Interviewer: The strands of the ATP synthase epsilon chain mix greasy side chains with charged ones. How does a binder cover the first kind without stranding the second?

The target sequence is: MASEFAVKIVTPEKVFYEGQTEMIIVRTTQGDRGILKNHRPLVAGLSDGTLKIKKEGKYKEAKVSGGFIQVEKEQAVVLTESAEWL

The starting design, a 67-residue minibinder, is: SLREFIRFFKGLVEKLERIVADLKQEVKERPEAARELKADIRVFKAMIRMLKRFRRLFRQMLRRALQ

The predicted pose of the binder on its target:
């Protein structure tokens, strides 16, 4: 059974992604981090690079330009200066 | 909606500001951990600045949409 949590990816110009998500993989300034439902609270800076979203058993990838991620028990918010799907 | 995201950003900023205040107090109470705590404070403060900028920009978008 796939557990899901809310993920939002936001740029200054739009909400790039908003959905129930199985996993998000981000490149933090301290290394790559996989985030699942019930991850402990976290705020981290992001490096430029690829962000991966797992939804319905499939991965999508986006290029993001730094920013931050804020993680709580049932949601995560990514703030980035730009994002585009690969 | 833009209004919902503006409220969300405000609430998140308020939460993060409280965490920063608590960490600043912890620096005073645990000087042996000050380097790590101050590094955390810097990350939270940087995110707060970005959220405040995003909130301002979304407010500008809302004003334009209402004109």
């Amino acid at each position: 059974m796939a557990s899901e949590f809310a993920v939002k990816i936001v740029t200054p110009e739009k909400v790039f992604y908003e959905g129930q998500t199985e996993m998000i993989i981000v490149r933090t300034t301290q290394g790559d981090r996989g985030i699942l439902k019930n991850h402990r609270p976290l705020v981290a800076g992001l490096s430029d690079g690829t962000l991966k979203i797992k939804k319905e058993g499939k991965y999508k990838e986006a290029k993001v330009s730094g920013g931050f991620i804020q993680v709580e028990k049932e949601q995560a918010v990514v703030l980035t200066e730009s994002a585009e799907w690969l | 909606s833009l209004r919902e995201f503006i409220r969300f950003f405000k609430g998140l900023v308020e939460k993060l500001e409280r965490i920063v205040a608590d960490l600043k107090q912890e620096v005073k109470e645990r000087p042996e951990a000050a380097r790590e705590l101050k590094a955390d404070i810097r990350v939270f403060k940087a995110m707060i600045r970005m959220l405040k900028r995003f909130r301002r920009l979304f407010r500008q978008m809302l004003r334009r949409a209402l004109q």

Designer: We can compare each mutant with the working design, meaning the best so far, and carry mutations forward only when they improve on it. All structures and outcomes here are computed predictions, untested by experiment.

Interviewer: Which way does F54D+L57K move binding?

Designer: Predicted binding deteriorates. Two hydrophobic residues on the binder's second helix become charged. Neither the start nor this mutant docks convincingly, so contacts cannot say why.

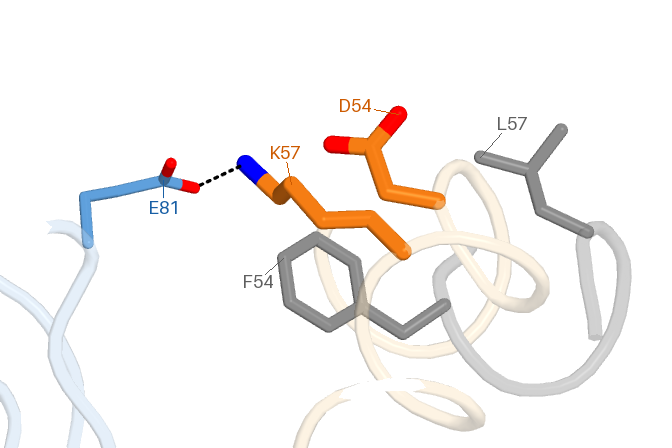
F54D+L57K near target E81, with the old binder laid onto the new pose; old side chains are gray, new ones orange and target residues blue. In every panel, a dashed line is a polar contact in that particular model; a bond that most other predictions lack is treated as absent in the text.

Interviewer: Does K15A+A46F cost us anything?

Designer: Yes, some predicted binding is lost. The first helix gives up a charge and the second gains a ring, but the binder's placement remains uncertain, and so does the cause.

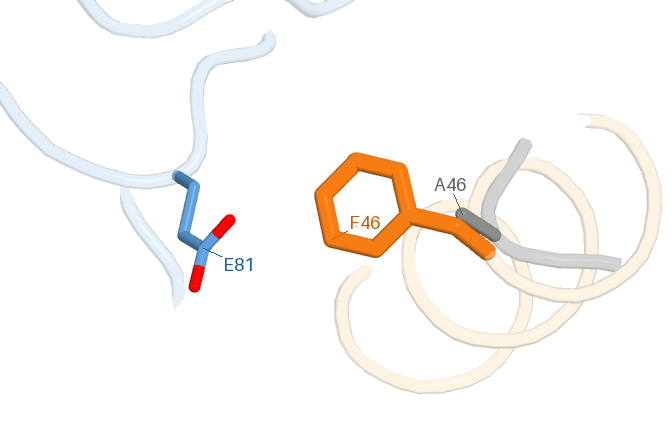
A46F near target E81, with the old binder laid onto the new pose.

Interviewer: Would you expect V43F to help the binder engage?

Designer: No, I expect it to hinder engagement. It enlarges a hydrophobic side chain on the second helix, again with no reliable pose to interpret.

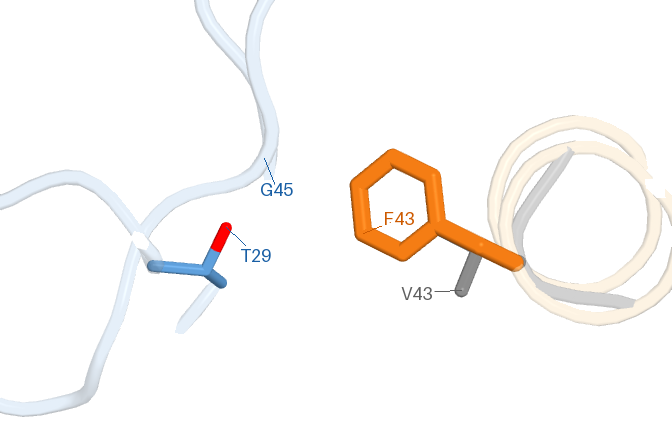
V43F with target T29 and G45, the old binder overlaid on the new pose.

Interviewer: Is A46I+M50Q an improvement?

Designer: No, it is a predicted step backward. The second helix gains branched bulk at one position and a polar amide at another. With docking unresolved, I cannot blame either.

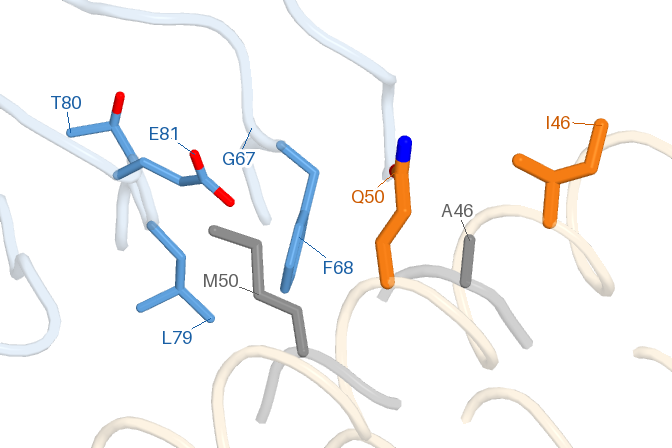
A46I+M50Q with target G67, F68, L79, T80 and E81.

Interviewer: If L51T is the only difference, does binding stay the same?

Designer: No, predicted binding increases greatly. The binder now takes a definite pose, with its T51, on the second helix, against target L79. Perhaps the smaller, more polar threonine fits where leucine cannot. L51T enters the working design.

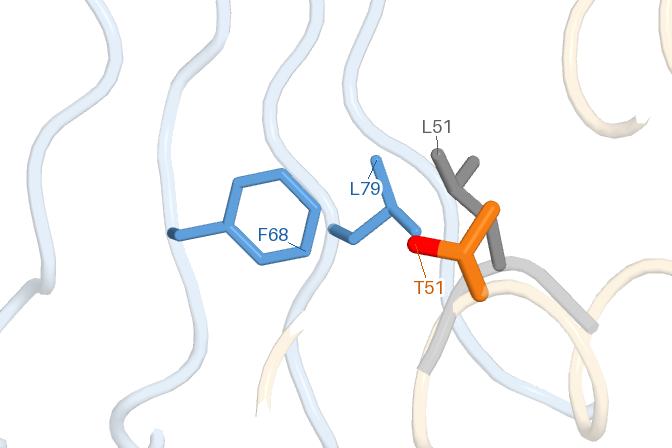
L51T with target F68 and L79.

Interviewer: Does binding survive F44M+F58M intact?

Designer: No, it weakens sharply in the prediction. On the second helix, M44 still meets target V43. But binder F58 rests on target V10 and V15, whereas M58 only grazes the stretch from T11 to K14. Contacts shift elsewhere too, with binder T51 leaving target L79. Losing the ring at 58 may matter, though the pair does not isolate it.

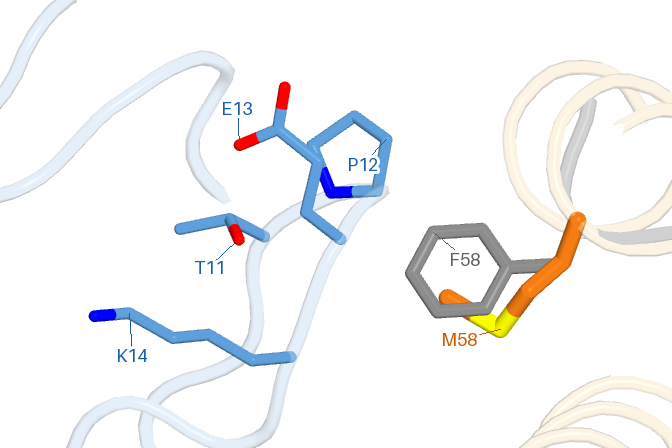
F58M with target T11, P12, E13 and K14, the old binder overlaid on the new pose.

Interviewer: In which direction does M47A take binding?

Designer: Downward, by prediction. Binder M47 reaches from the second helix to target V43 and F68, while alanine keeps only F68. Binder L12 also loses target F68. A methyl group probably covers too little of this hydrophobic patch.

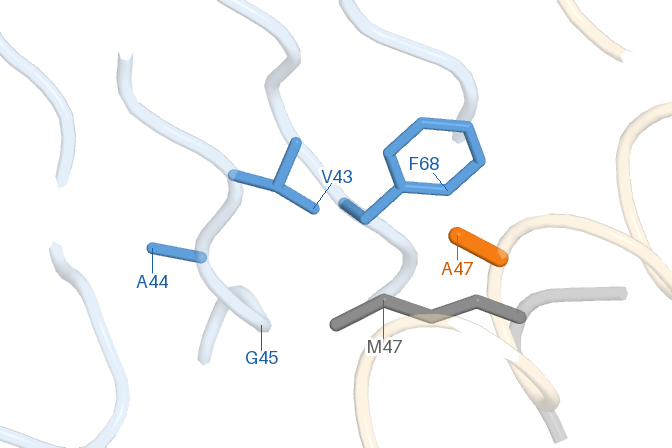
M47A with target V43, A44, G45 and F68.

Interviewer: Is there a cost to R53L+F54Y?

Designer: Yes, a large predicted loss, and the pose becomes uncertain. In the working design, R53 forms a salt bridge with target E81, and F54 lies against target V10, T11, P12 and L79. Leucine removes the charge, and tyrosine brings a hydroxyl to a mostly nonpolar patch. Either could be responsible.

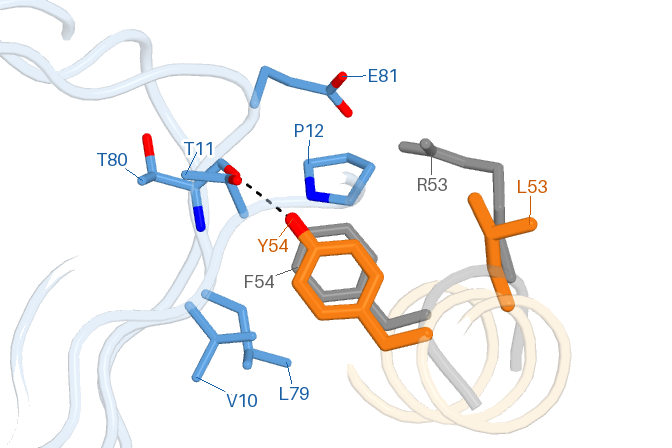
R53L+F54Y with target V10, T11, P12, L79, T80 and E81.

Interviewer: Should K15R help engagement?

Designer: No, it is predicted to hinder it badly. Both lysine and arginine bridge from the first helix to target E72, yet binder F9 loses target V10 and binder T51 loses target L79. The broader arginine head may keep its partner at the expense of packing elsewhere.

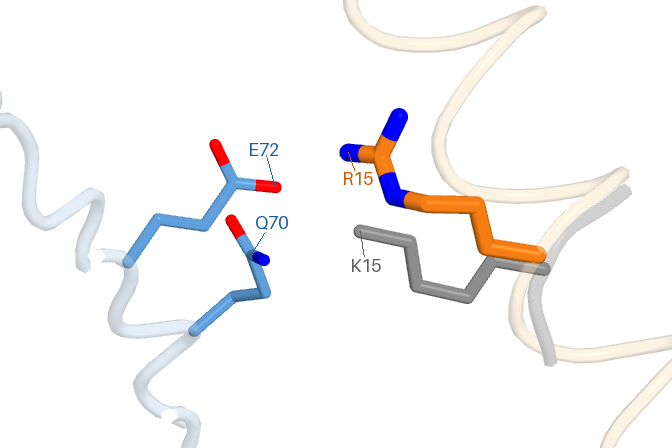
K15R with target Q70 and E72.

Interviewer: Does F44V improve on the working design?

Designer: Yes, it is a predicted improvement, and it is kept. Valine touches target V43 just as phenylalanine does. Binder F8, L12 and K15 gain packing with target K8, V77 and E72 respectively, although some contacts go, including binder L12 with target F68. The smaller side chain may let the first helix settle differently.

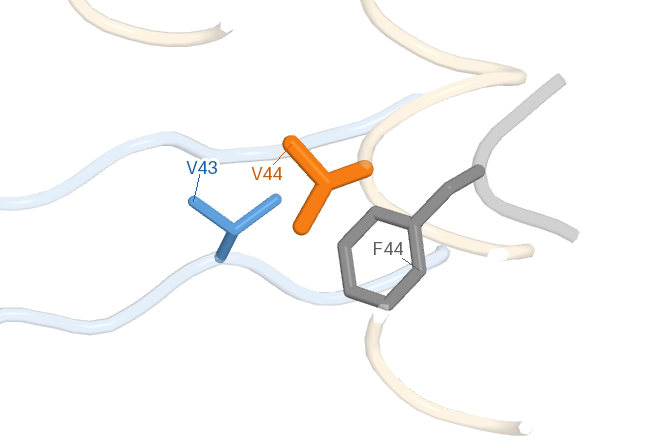
F44V with target V43.

Interviewer: With R53Q alone, would binding remain the same?

Designer: No, modelled binding drops steeply. The salt bridge to target E81 disappears, and glutamine finds no lasting partner. Polarity alone seems a poor substitute for a long, positively charged side chain here.

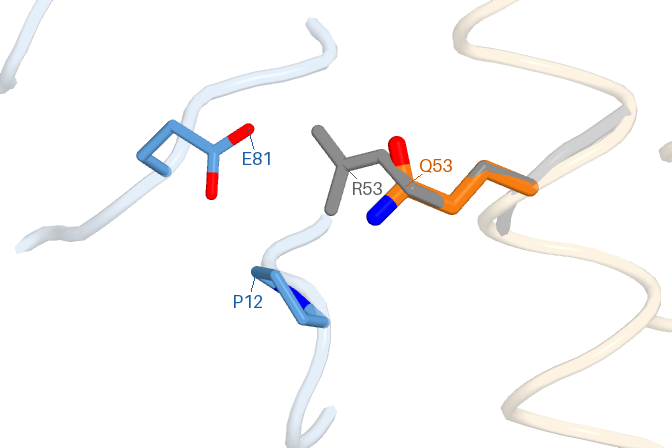
R53Q with target P12 and E81.

Interviewer: Does binding come through L16V+M47V intact?

Designer: No, it is predicted to weaken greatly, leaving no dependable pose. Beforehand, L16 on the first helix only brushes target V43 and Q70, while binder M47 spans target F68, I69, Q70 and L79. Lost reach at 47 would agree with M47A, but L16V may contribute.

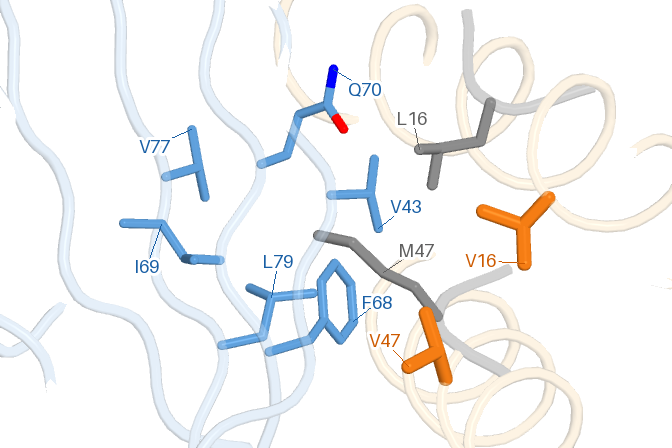
L16V+M47V with target V43, F68, I69, Q70, V77 and L79.

Interviewer: Which way does binding go with F8Q?

Designer: Predicted binding deteriorates severely. The binder's F8 ring, on the first helix, lies against target K8 and V77. Glutamine hardly reaches that lysine, and binder L12 also loses target V77. Lysine's long carbon stem and the valine probably prefer a nonpolar face to an amide.

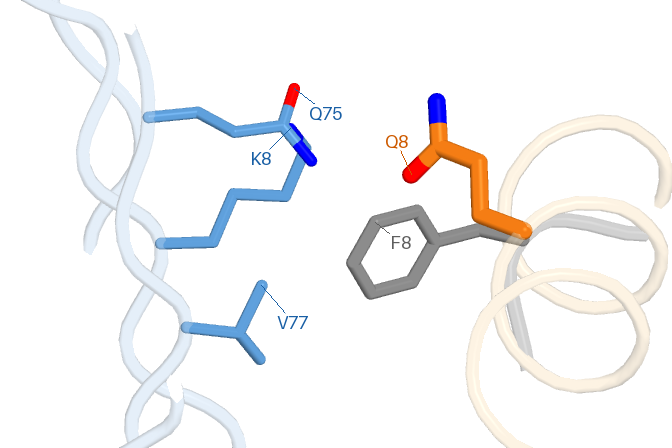
F8Q with target K8, Q75 and V77.

Interviewer: Does F5E+R59I cost us any binding?

Designer: No, it gains predicted binding, and both mutations carry forward. On the first helix, F5 contacts target K8, V10, V15 and E18. Glutamate keeps V15 and forms a salt bridge with K8, despite sitting near the like-charged E18. Binder L16 also picks up target Q70, while binder F58 loses target V15. Position 59, on the second helix, has no stable target contact either way. The new bridge is a plausible cause, but neither mutation appears alone.

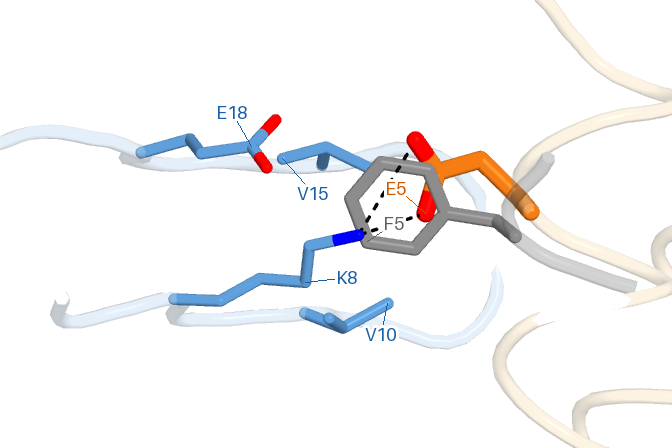
F5E with target K8, V10, V15 and E18.

Interviewer: Would you expect F8M to help?

Designer: No, I expect poorer engagement. Methionine retains target K8 and V77, but packing rearranges elsewhere: binder L12 gains target F68 and Q70, while binder V43 loses target V43 and A44. Taken with F8Q, this suggests that the flat ring matters as well as its hydrophobicity.

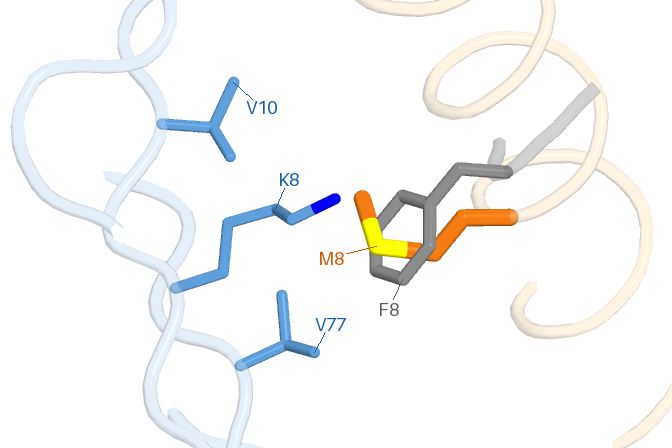
F8M with target K8, V10 and V77.

Interviewer: Is K15L+T51W better than the working design?

Designer: No, it is a long step backward in the prediction, with no settled pose. Leucine cannot keep the salt bridge to target E72, and tryptophan adds great bulk where threonine now just skims target L79. Lost charge, crowding or both could explain it.

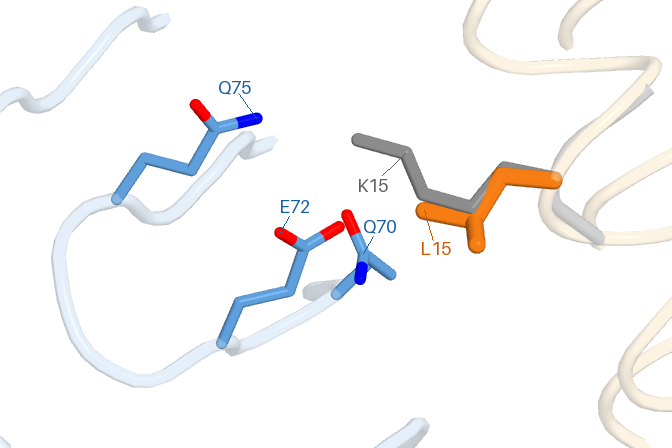
K15L with target Q70, E72 and Q75, the mutant laid onto the earlier design's pose.

Interviewer: If only F8Q+F54I differs, is binding unchanged?

Designer: No, computed binding falls heavily and the docking becomes unreliable. The binder loses one ring facing target K8 and V77, and another facing target V10, T11, P12 and L79. F8Q is damaging by itself in the previous working design, so it may suffice here.

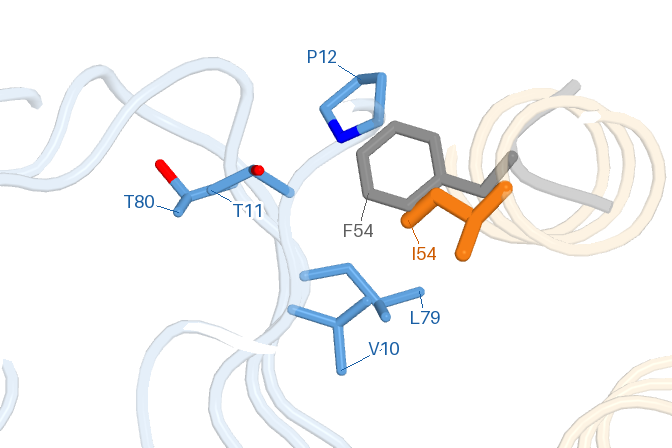
F54I with target V10, T11, P12, L79 and T80.

Interviewer: Does binding survive F58Y?

Designer: Yes, it is predicted to stay about intact. Phenylalanine contacts target V10, E13 and K14. Tyrosine sits against target P12 and K14 and hydrogen-bonds to the backbone of T11 and K14. Those bonds may only repay the altered packing and the cost of taking a hydroxyl out of water. The working design keeps F58.

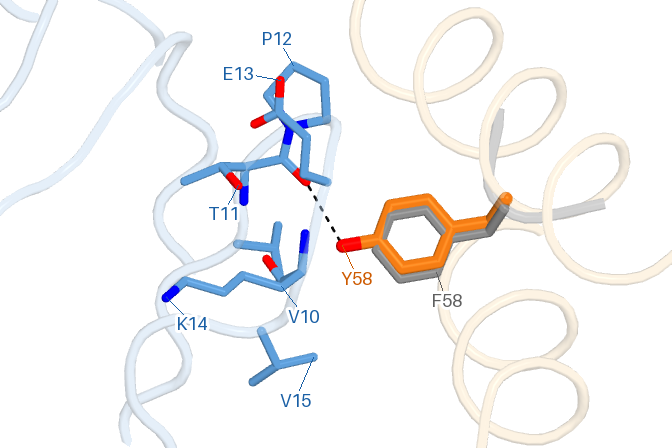
F58Y with target V10 through V15.

Interviewer: What direction does binding take with F54I alone?

Designer: There is essentially no predicted change, so F54 stays. Isoleucine loses target T11 but holds V10, P12 and L79, suggesting that this patch accepts a sizeable hydrophobic side chain without a ring. It also points to F8Q as the main liability in F8Q+F54I.

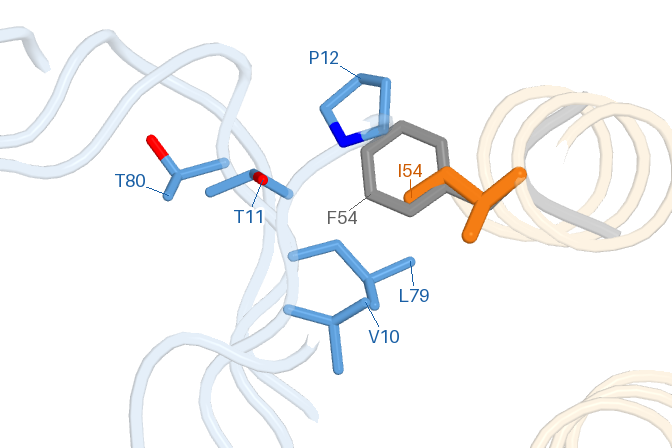
F54I beside target V10, T11, P12, L79 and T80.

Interviewer: Which design comes out best overall?

Designer: The one carrying F5E+F44V+L51T+R59I. Its predicted binding is far better than the start's, and its interface is modelled with confidence.

Its sequence is: SLREEIRFFKGLVEKLERIVADLKQEVKERPEAARELKADIRVVKAMIRMTKRFRRLFIQMLRRALQ

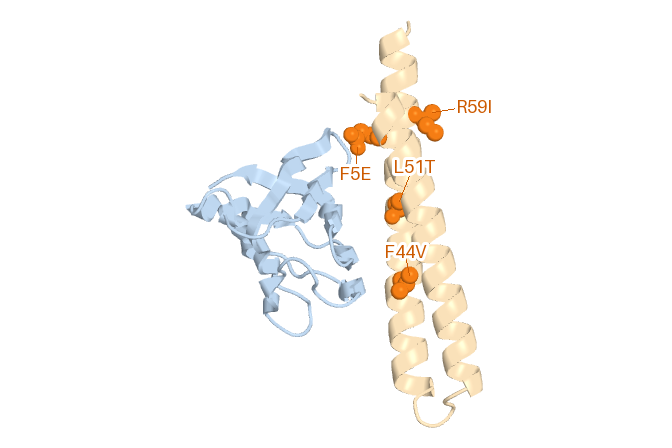
The whole final complex, with the target pale blue, the binder pale orange and side chains that differ from the start as orange spheres.

Interviewer: So what does this target want from a binder?

Designer: The predictions favor a hydrophobic core flanked by matched charges. On the second helix, binder M47 and M50 cover target F68 and L79, and length appears useful at 47. Binder 54 meets target V10 and P12 about equally well as phenylalanine or isoleucine, and binder 58 accepts phenylalanine or tyrosine. On the first helix, an aromatic F8 is favored against target K8 and V77, with binder F9 on target V10.

Around that core, binder K15 pairs with target E72, binder R53 with target E81, and binder E5 with target K8, though the benefit of E5 is seen only alongside R59I. Compact side chains are favored at binder 44 and 51, namely valine and threonine.

The predictions argue against bulk at those two positions, shortening binder M47, replacing the ring at 8 or neutralizing 53. Even arginine for lysine at 15 fares poorly, so preserving a salt bridge seems insufficient when the packing elsewhere gives way.